# Nanobody design against a Pedobacter tetratricopeptide repeat-containing protein

The binder covered a patch of helix and adjoining loops on the target, a tetratricopeptide repeat-containing protein from Pedobacter. This surface mixed exposed aromatic and aliphatic side chains with arginines and other polar groups. All structures and binding outcomes here were computed, and none was measured.

Target sequence: MKTVLLLLFVWLKIGTPDLSACRRLLDGSFGSEKVTGQFYGQLKDVDEDDAPVMLGFRAMSEFMMSKHLVNPFSRISHFNRGRRLLEAAIEKDHTSAELLFFRLAIQSNAPSLLRYSSNIREDKLNLICYLKTGANQPHADKELHKRIKYYLLVNPYCTGEEKTLIKTL

Starting nanobody: QVQLVESGGGLVQPGGSLRLSCAASGFTVREYDMYWVRQAPGKGPEWLSHMSPGSGSTKYTDSVKGRFTISRDNAKNTLYLQMNSLKPDDTAVYYCVALDLFFNGRLYWGQGTQVTVSS

Numbering runs sequentially along each chain rather than following an antibody scheme. All mutations were in the binder, and each variant was compared with the parent sequence, the best design up to that point.

## G105A

Binder G105, in CDR3, made a backbone hydrogen bond to target N80. The G105A variant was predicted to bind about as well as the parent sequence and was not kept. Alanine packed against target I76 and F79, but the hydrogen bond disappeared, as did the contacts of binder L101 with I76 and binder F102 with F79. Gains and losses may have cancelled.

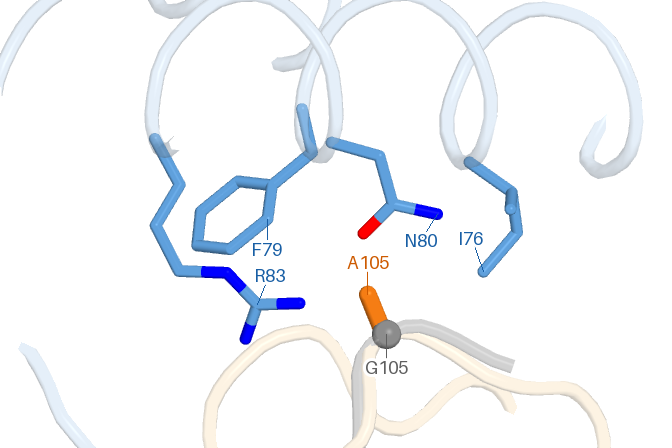
G105A beside target I76, F79, N80 and R83, with the old side chain gray, the new one orange and target residues blue. These views use one predicted model apiece and draw its polar contacts as dashes; the text follows the consensus of the predictions, so the two can differ.

## F102Y+F103P

In CDR3, F102 lay against target F79, A110 and P111 and made a backbone hydrogen bond with target Y116, while F103 rested on target R115. With F102Y+F103P, the modelled complex seemed more tightly bound, and this became the parent sequence.

Y102 packed against target F79, Q107, A110 and Y116 and hydrogen-bonded to Q107. The backbone of P103 bonded to target R83. The added hydroxyl and a stiffer loop could both have helped, but their effects were not separated.

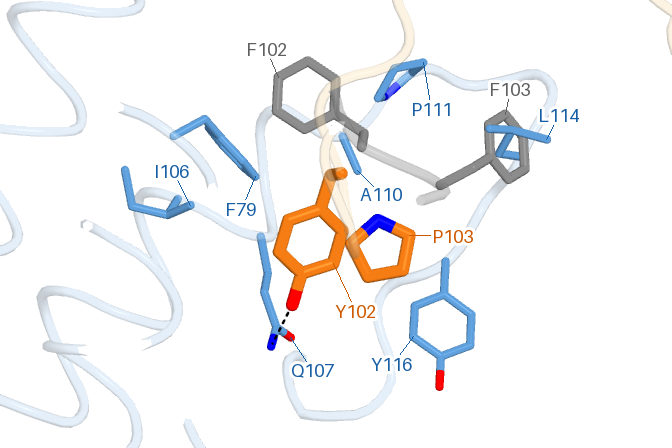
F102Y+F103P with target F79, I106, Q107, A110, P111, L114 and Y116.

## L101G+L107P

These CDR3 leucines covered the target helix, L101 at I76 and F79, and L107 at F73 and I76. Predicted binding was much poorer with L101G+L107P. The binder shifted, G101 found no lasting contact, P107 held only target I76, and binder P103 lost its bond to target R83. Stripping two large nonpolar side chains from a hydrophobic face was the likely cause, though backbone changes may have contributed.

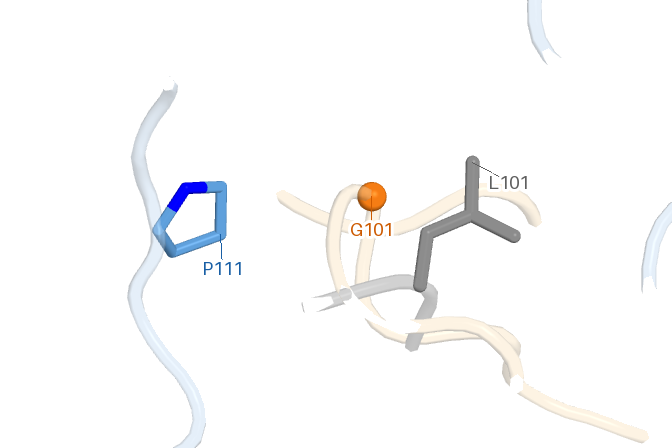
L101G near target P111, with the old binder laid onto the new pose.

## Y35L+Y102Q

Y35, in CDR1, packed against target P72 and hydrogen-bonded to target R75 and the V70 backbone. Y102 sat among target F79, Q107, A110 and Y116. In the predictions, Y35L+Y102Q appeared to compromise binding severely. The variant could not be placed reliably on the target, so new contacts could not be assigned. Leucine cannot make tyrosine's side-chain hydrogen bonds and glutamine lacks its ring, so either change could have mattered.

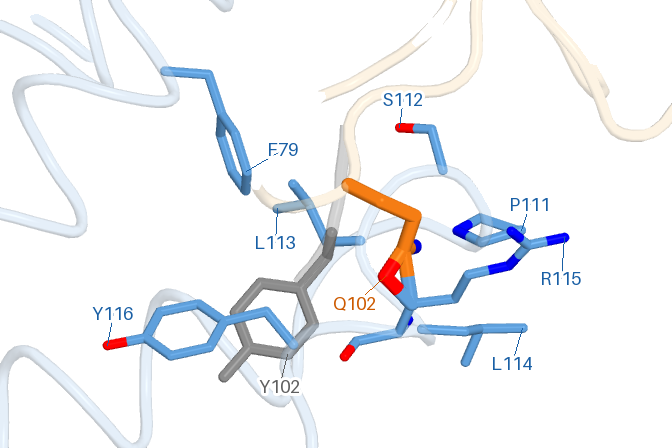
Y102Q beside target F79 and the stretch from P111 to Y116.

## Y35R+R106H

Y35 engaged target V70, P72 and R75, whereas binder R106, in CDR3, only grazed target I76. Carrying Y35R+R106H, the nanobody was expected to be a far weaker binder than the parent sequence. Again the docking was uncertain. Arginine at 35 would remove the ring and bring positive charge near target R75, making it the more plausible culprit, though it was not tested alone.

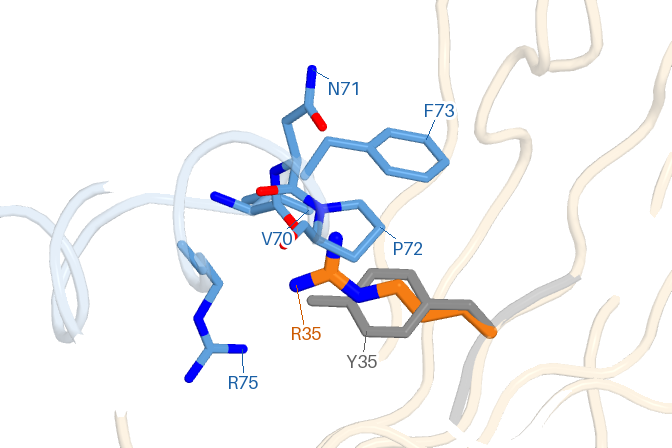
Y35R laid onto the earlier design's pose, with target V70, N71, P72, F73 and R75.

## E31M+P103V

E31, in CDR1, hydrogen-bonded to target S112, and the P103 backbone bonded to target R83. The E31M+P103V variant was a roughly equivalent binder by prediction and was not kept. M31 only brushed target P111, while V103 packed against target S112 and R115. Binder Y102 took over the bond to R83 and added contacts with target N109 and P111, suggesting that the loop could compensate.

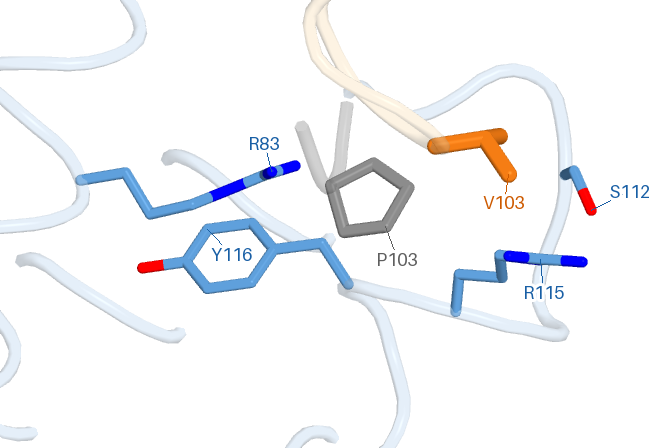
P103V with target R83, S112, R115 and Y116.

## L99Q+L101T

In CDR3, L99 lay against target R75 and I76, and L101 against target I76 and F79. With L99Q+L101T, the computed complex seemed far more loosely bound. No trustworthy binding position emerged. Both replacements were polar and probably made poor partners for the largely nonpolar helix face.

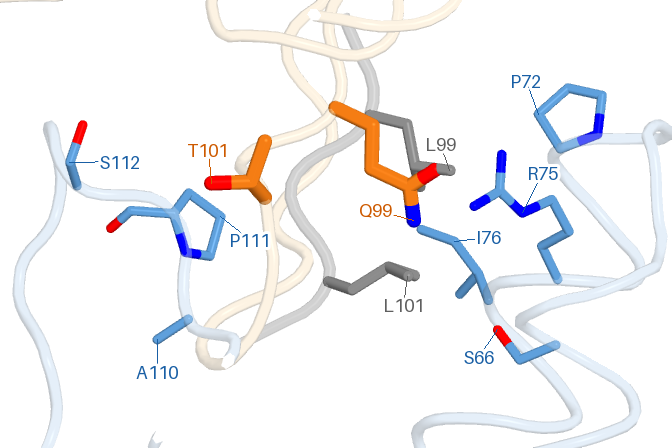
L99Q+L101T laid onto the earlier design's pose, with target S66, P72, R75, I76, A110, P111 and S112.

## Y35T+D100Y

Y35 hydrogen-bonded to target V70 and R75, while D100, in CDR3, lightly touched target P111 and L114. Y35T+D100Y gave much poorer predicted binding. T35 still met target P72 but made neither hydrogen bond, presumably being too short. New packing of Y100 on target L114 and binder L107 on P72 did not rescue the variant.

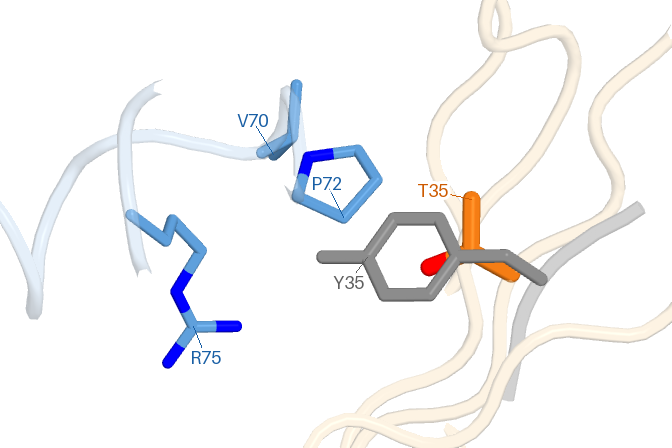
Y35T with target V70, P72 and R75.

## Y35S+N104G

Here Y35, with its bonds to target V70 and R75, was changed alongside CDR3 residue N104, which hydrogen-bonded to target R83. Y35S+N104G appeared to undermine modelled binding badly.

S35 kept only the contact with target P72, and G104 made a backbone bond to target N80. Binder D100 gained packing on target L113, while binder Y102 left target F79. Every Y35 replacement had come with another mutation, but their shared outcome suggested a need for tyrosine's ring and far-reaching hydroxyl.

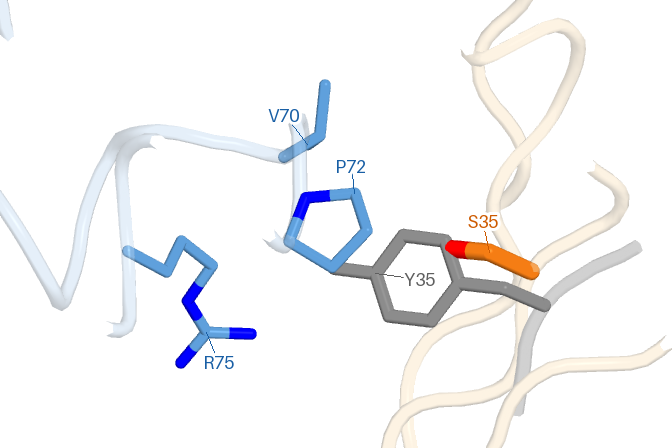
Y35S with target V70, P72 and R75.

## Y32S+G105A

Y32, in CDR1, packed against target P111 and L113, and the G105 backbone bonded to target N80. With Y32S+G105A, the nanobody was predicted to be a stronger binder, and it became the parent sequence.

S32 scarcely reached target L113. A105 packed against target I76 and F79, this time keeping the N80 bond. Binder D100 now packed on L113 and hydrogen-bonded to its backbone, and binder L101 formed a backbone-to-backbone bond with target P111, although binder Y102 left F79. The smaller serine may have let CDR3 settle against the target loop. G105A alone had been neutral, but in a different background, so the credit stayed with the pair.

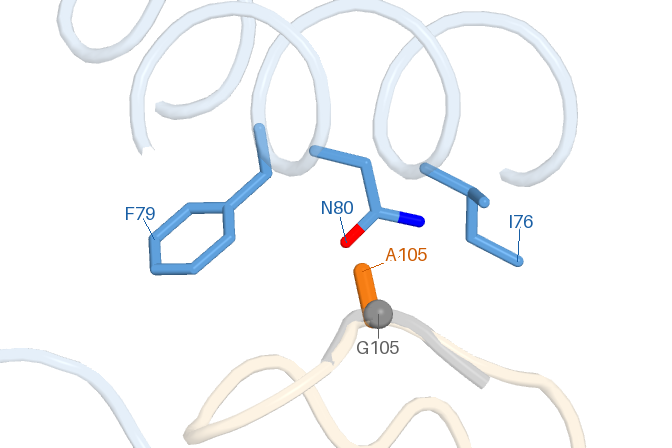
G105A with target I76, F79 and N80.

## Y102T+Y108D

Y102 now packed against target Q107 and Y116, hydrogen-bonded to target Q107 and S118, and made backbone bonds to target P111 and S112. Y108, also in CDR3, rested on target L113. The Y102T+Y108D variant was predicted to bind more weakly than the parent sequence.

T102 touched only target R115, and D108 had no stable partner. The bonds from binder D100 and L101 to the target loop's backbone also vanished. Losing both rings probably loosened the hold on that loop.

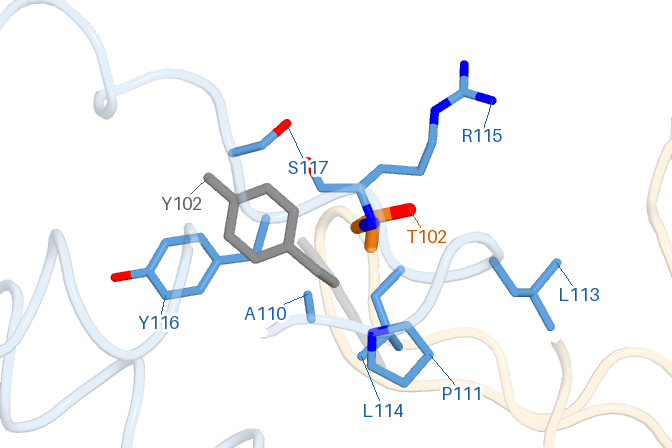
Y102T with target A110, P111 and L113 through S117.

## A105T+Y108W

A105 contacted target I76, F79 and N80, and Y108 lay on target L113. With A105T+Y108W, the modelled complex seemed about as tightly bound, so the parent sequence stood.

T105 kept the packing and hydrogen-bonded to target N80 and R83. W108 stayed on target L113, joined by binder V2. Binder N104 lost its bond to R83 while the binder L101 backbone gained one. The polar contacts may largely have been exchanged, with tryptophan doing tyrosine's job.

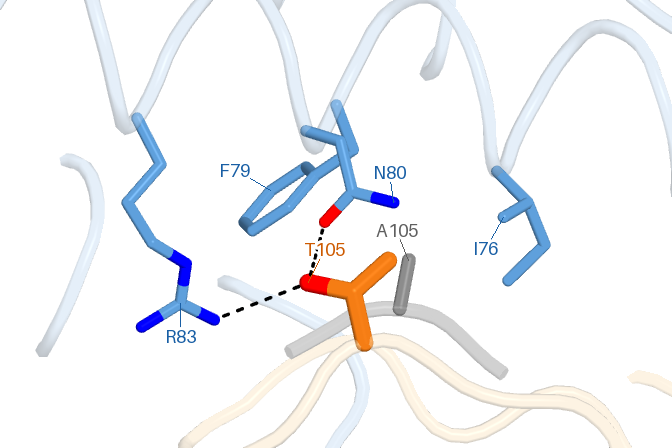
A105T with target I76, F79, N80 and R83.

## Y102T

This variant changed only Y102, whose side chain engaged target Q107, Y116 and S118. Predicted binding was essentially unaffected, and the mutation was not kept. T102 packed against target F79 and hydrogen-bonded to target S112, apparently an adequate substitute. The ring was therefore dispensable in this background, which pointed to Y108D, alone or in combination, as the source of the earlier decline.

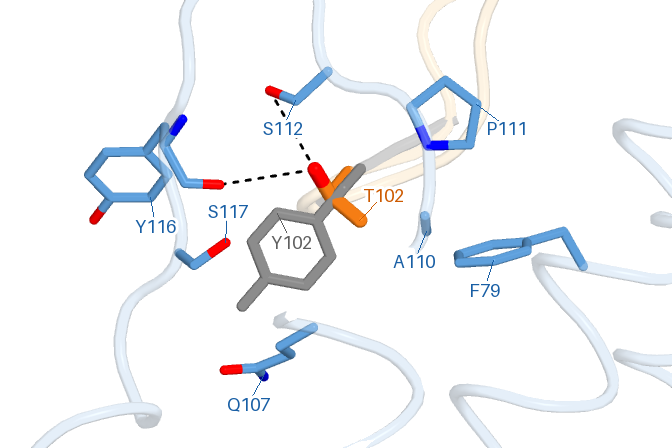
Y102T with target F79, Q107, A110, P111, S112, Y116 and S117.

## D100I+L101V

D100 packed on target L113 and bonded to its backbone. L101 packed against target F79 and P111 and bonded to the P111 backbone. In the models, D100I+L101V appeared to compromise binding.

I100 merely skimmed target L114, and V101 retained only target F79. Binder F27 lost target L113, and binder Y102 lost target Q107. Isoleucine has no hydrogen-bonding side chain and valine is shorter than leucine, so either could have released the target loop.

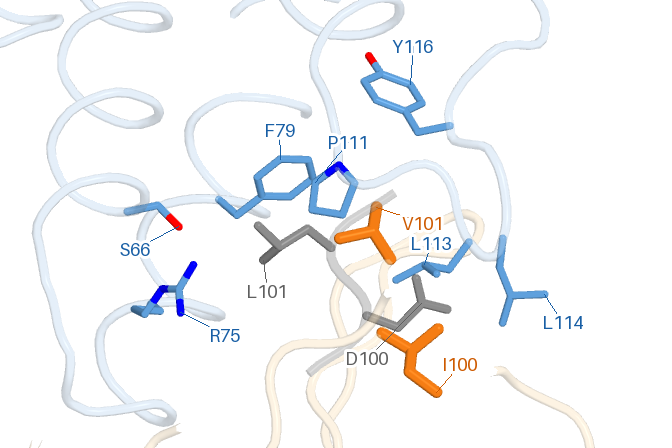
D100I+L101V with target S66, R75, F79, P111, L113, L114 and Y116.

## P103K+A105P

P103 packed against target Y116 and bonded to target R83, while A105 packed against target I76 and F79 and bonded to target N80. Carrying P103K+A105P, the nanobody was expected to bind far more weakly than the parent sequence.

K103 lay against target L114 and R115, and P105 against target F79, N80 and R83, without either original hydrogen bond. Binder L101 traded target P111 for R75 and I76, and binder D100 lost its bond to target L113. Moving the proline probably reshaped CDR3, and lysine may have been unwelcome near the target's arginines.

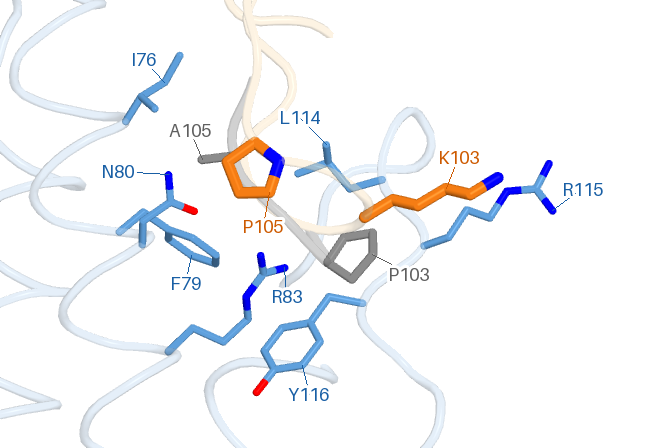
P103K+A105P with target I76, F79, N80, R83, L114, R115 and Y116.

## F27K

F27, in CDR1, packed against target L113. The F27K variant was a much weaker binder than the parent sequence by prediction. K27 made no persistent contact, binder D100 let go of L113, and binder L101 lost its bond to target P111, although binder Y102 gained packing on target F79, A110 and P111. The phenyl ring probably helped hold L113 in place, and may also have supported the CDR1 fold.

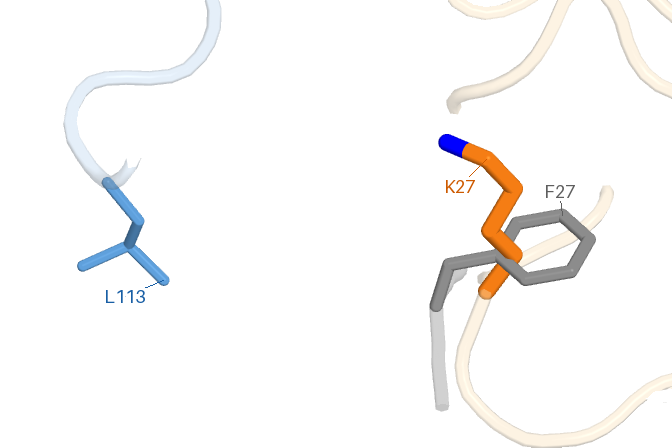
F27K beside target L113.

## D100T

D100 packed on target L113 and hydrogen-bonded to its backbone. With D100T, the predicted complex seemed more tightly bound, and the mutation was kept.

T100 preserved both interactions. Binder Y102 gained packing on target F79 and I106 and lost its bond to target S118. The contacts did not fully explain the gain, but threonine plausibly supplied the hydrogen bond without placing a charge beside a leucine.

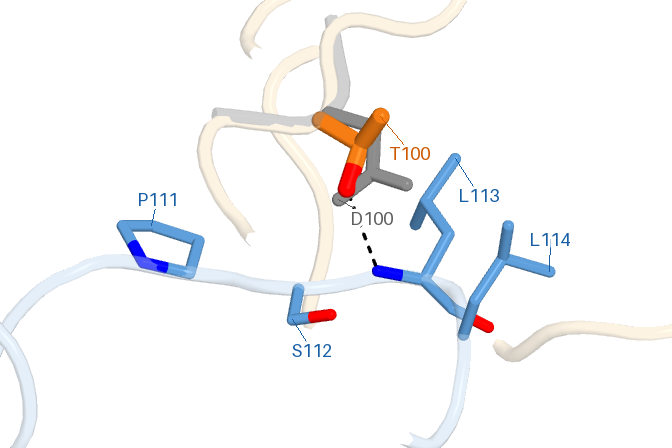
D100T with target P111, S112, L113 and L114.

## The resulting design

The best design carried Y32S+D100T+F102Y+F103P+G105A. It was predicted to bind far better than the starting nanobody, with a confidently modelled interface.

Final sequence: QVQLVESGGGLVQPGGSLRLSCAASGFTVRESDMYWVRQAPGKGPEWLSHMSPGSGSTKYTDSVKGRFTISRDNAKNTLYLQMNSLKPDDTAVYYCVALTLYPNARLYWGQGTQVTVSS

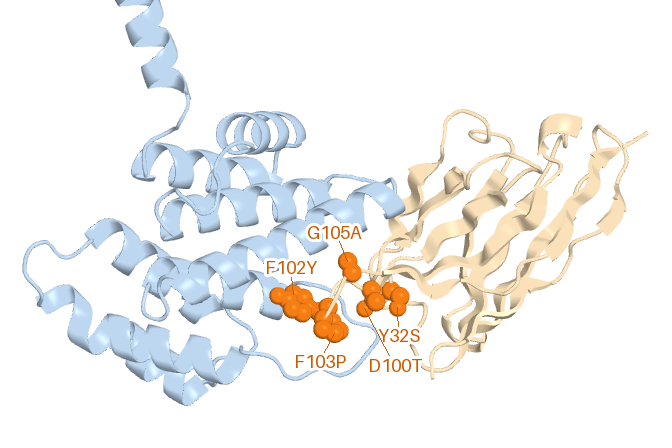
The whole final complex, with the target pale blue, the binder pale orange and side chains that differ from the start as orange spheres.

## What this target wants from a binder

Around target V70, P72 and R75, the predictions favored tyrosine at binder position 35. Binder D33 formed a salt bridge with R75, while binder P45, W47, H50, K59 and W109 covered target V70 to F73, though none of these was varied.

Along the helix face from target F73 to F79, the predictions favored leucines at binder 99, 101 and 107, on evidence from paired mutations. Alanine or threonine at binder 105 could pack there and bond to target N80.

At the target loop, they favored aromatic side chains at binder 27 and 108 against L113, threonine at 100 bonding to the L113 backbone, and a backbone bond from binder 101 to target P111. Serine at 32 accompanied this arrangement. Binder 102 accepted tyrosine or threonine, and 103 proline or valine.

The predictions argued against replacing binder Y35, shrinking the CDR3 leucines or making them polar, and putting charged residues around target L113. Variants with proline at binder 105 or 107 also fared badly, although each carried a second mutation.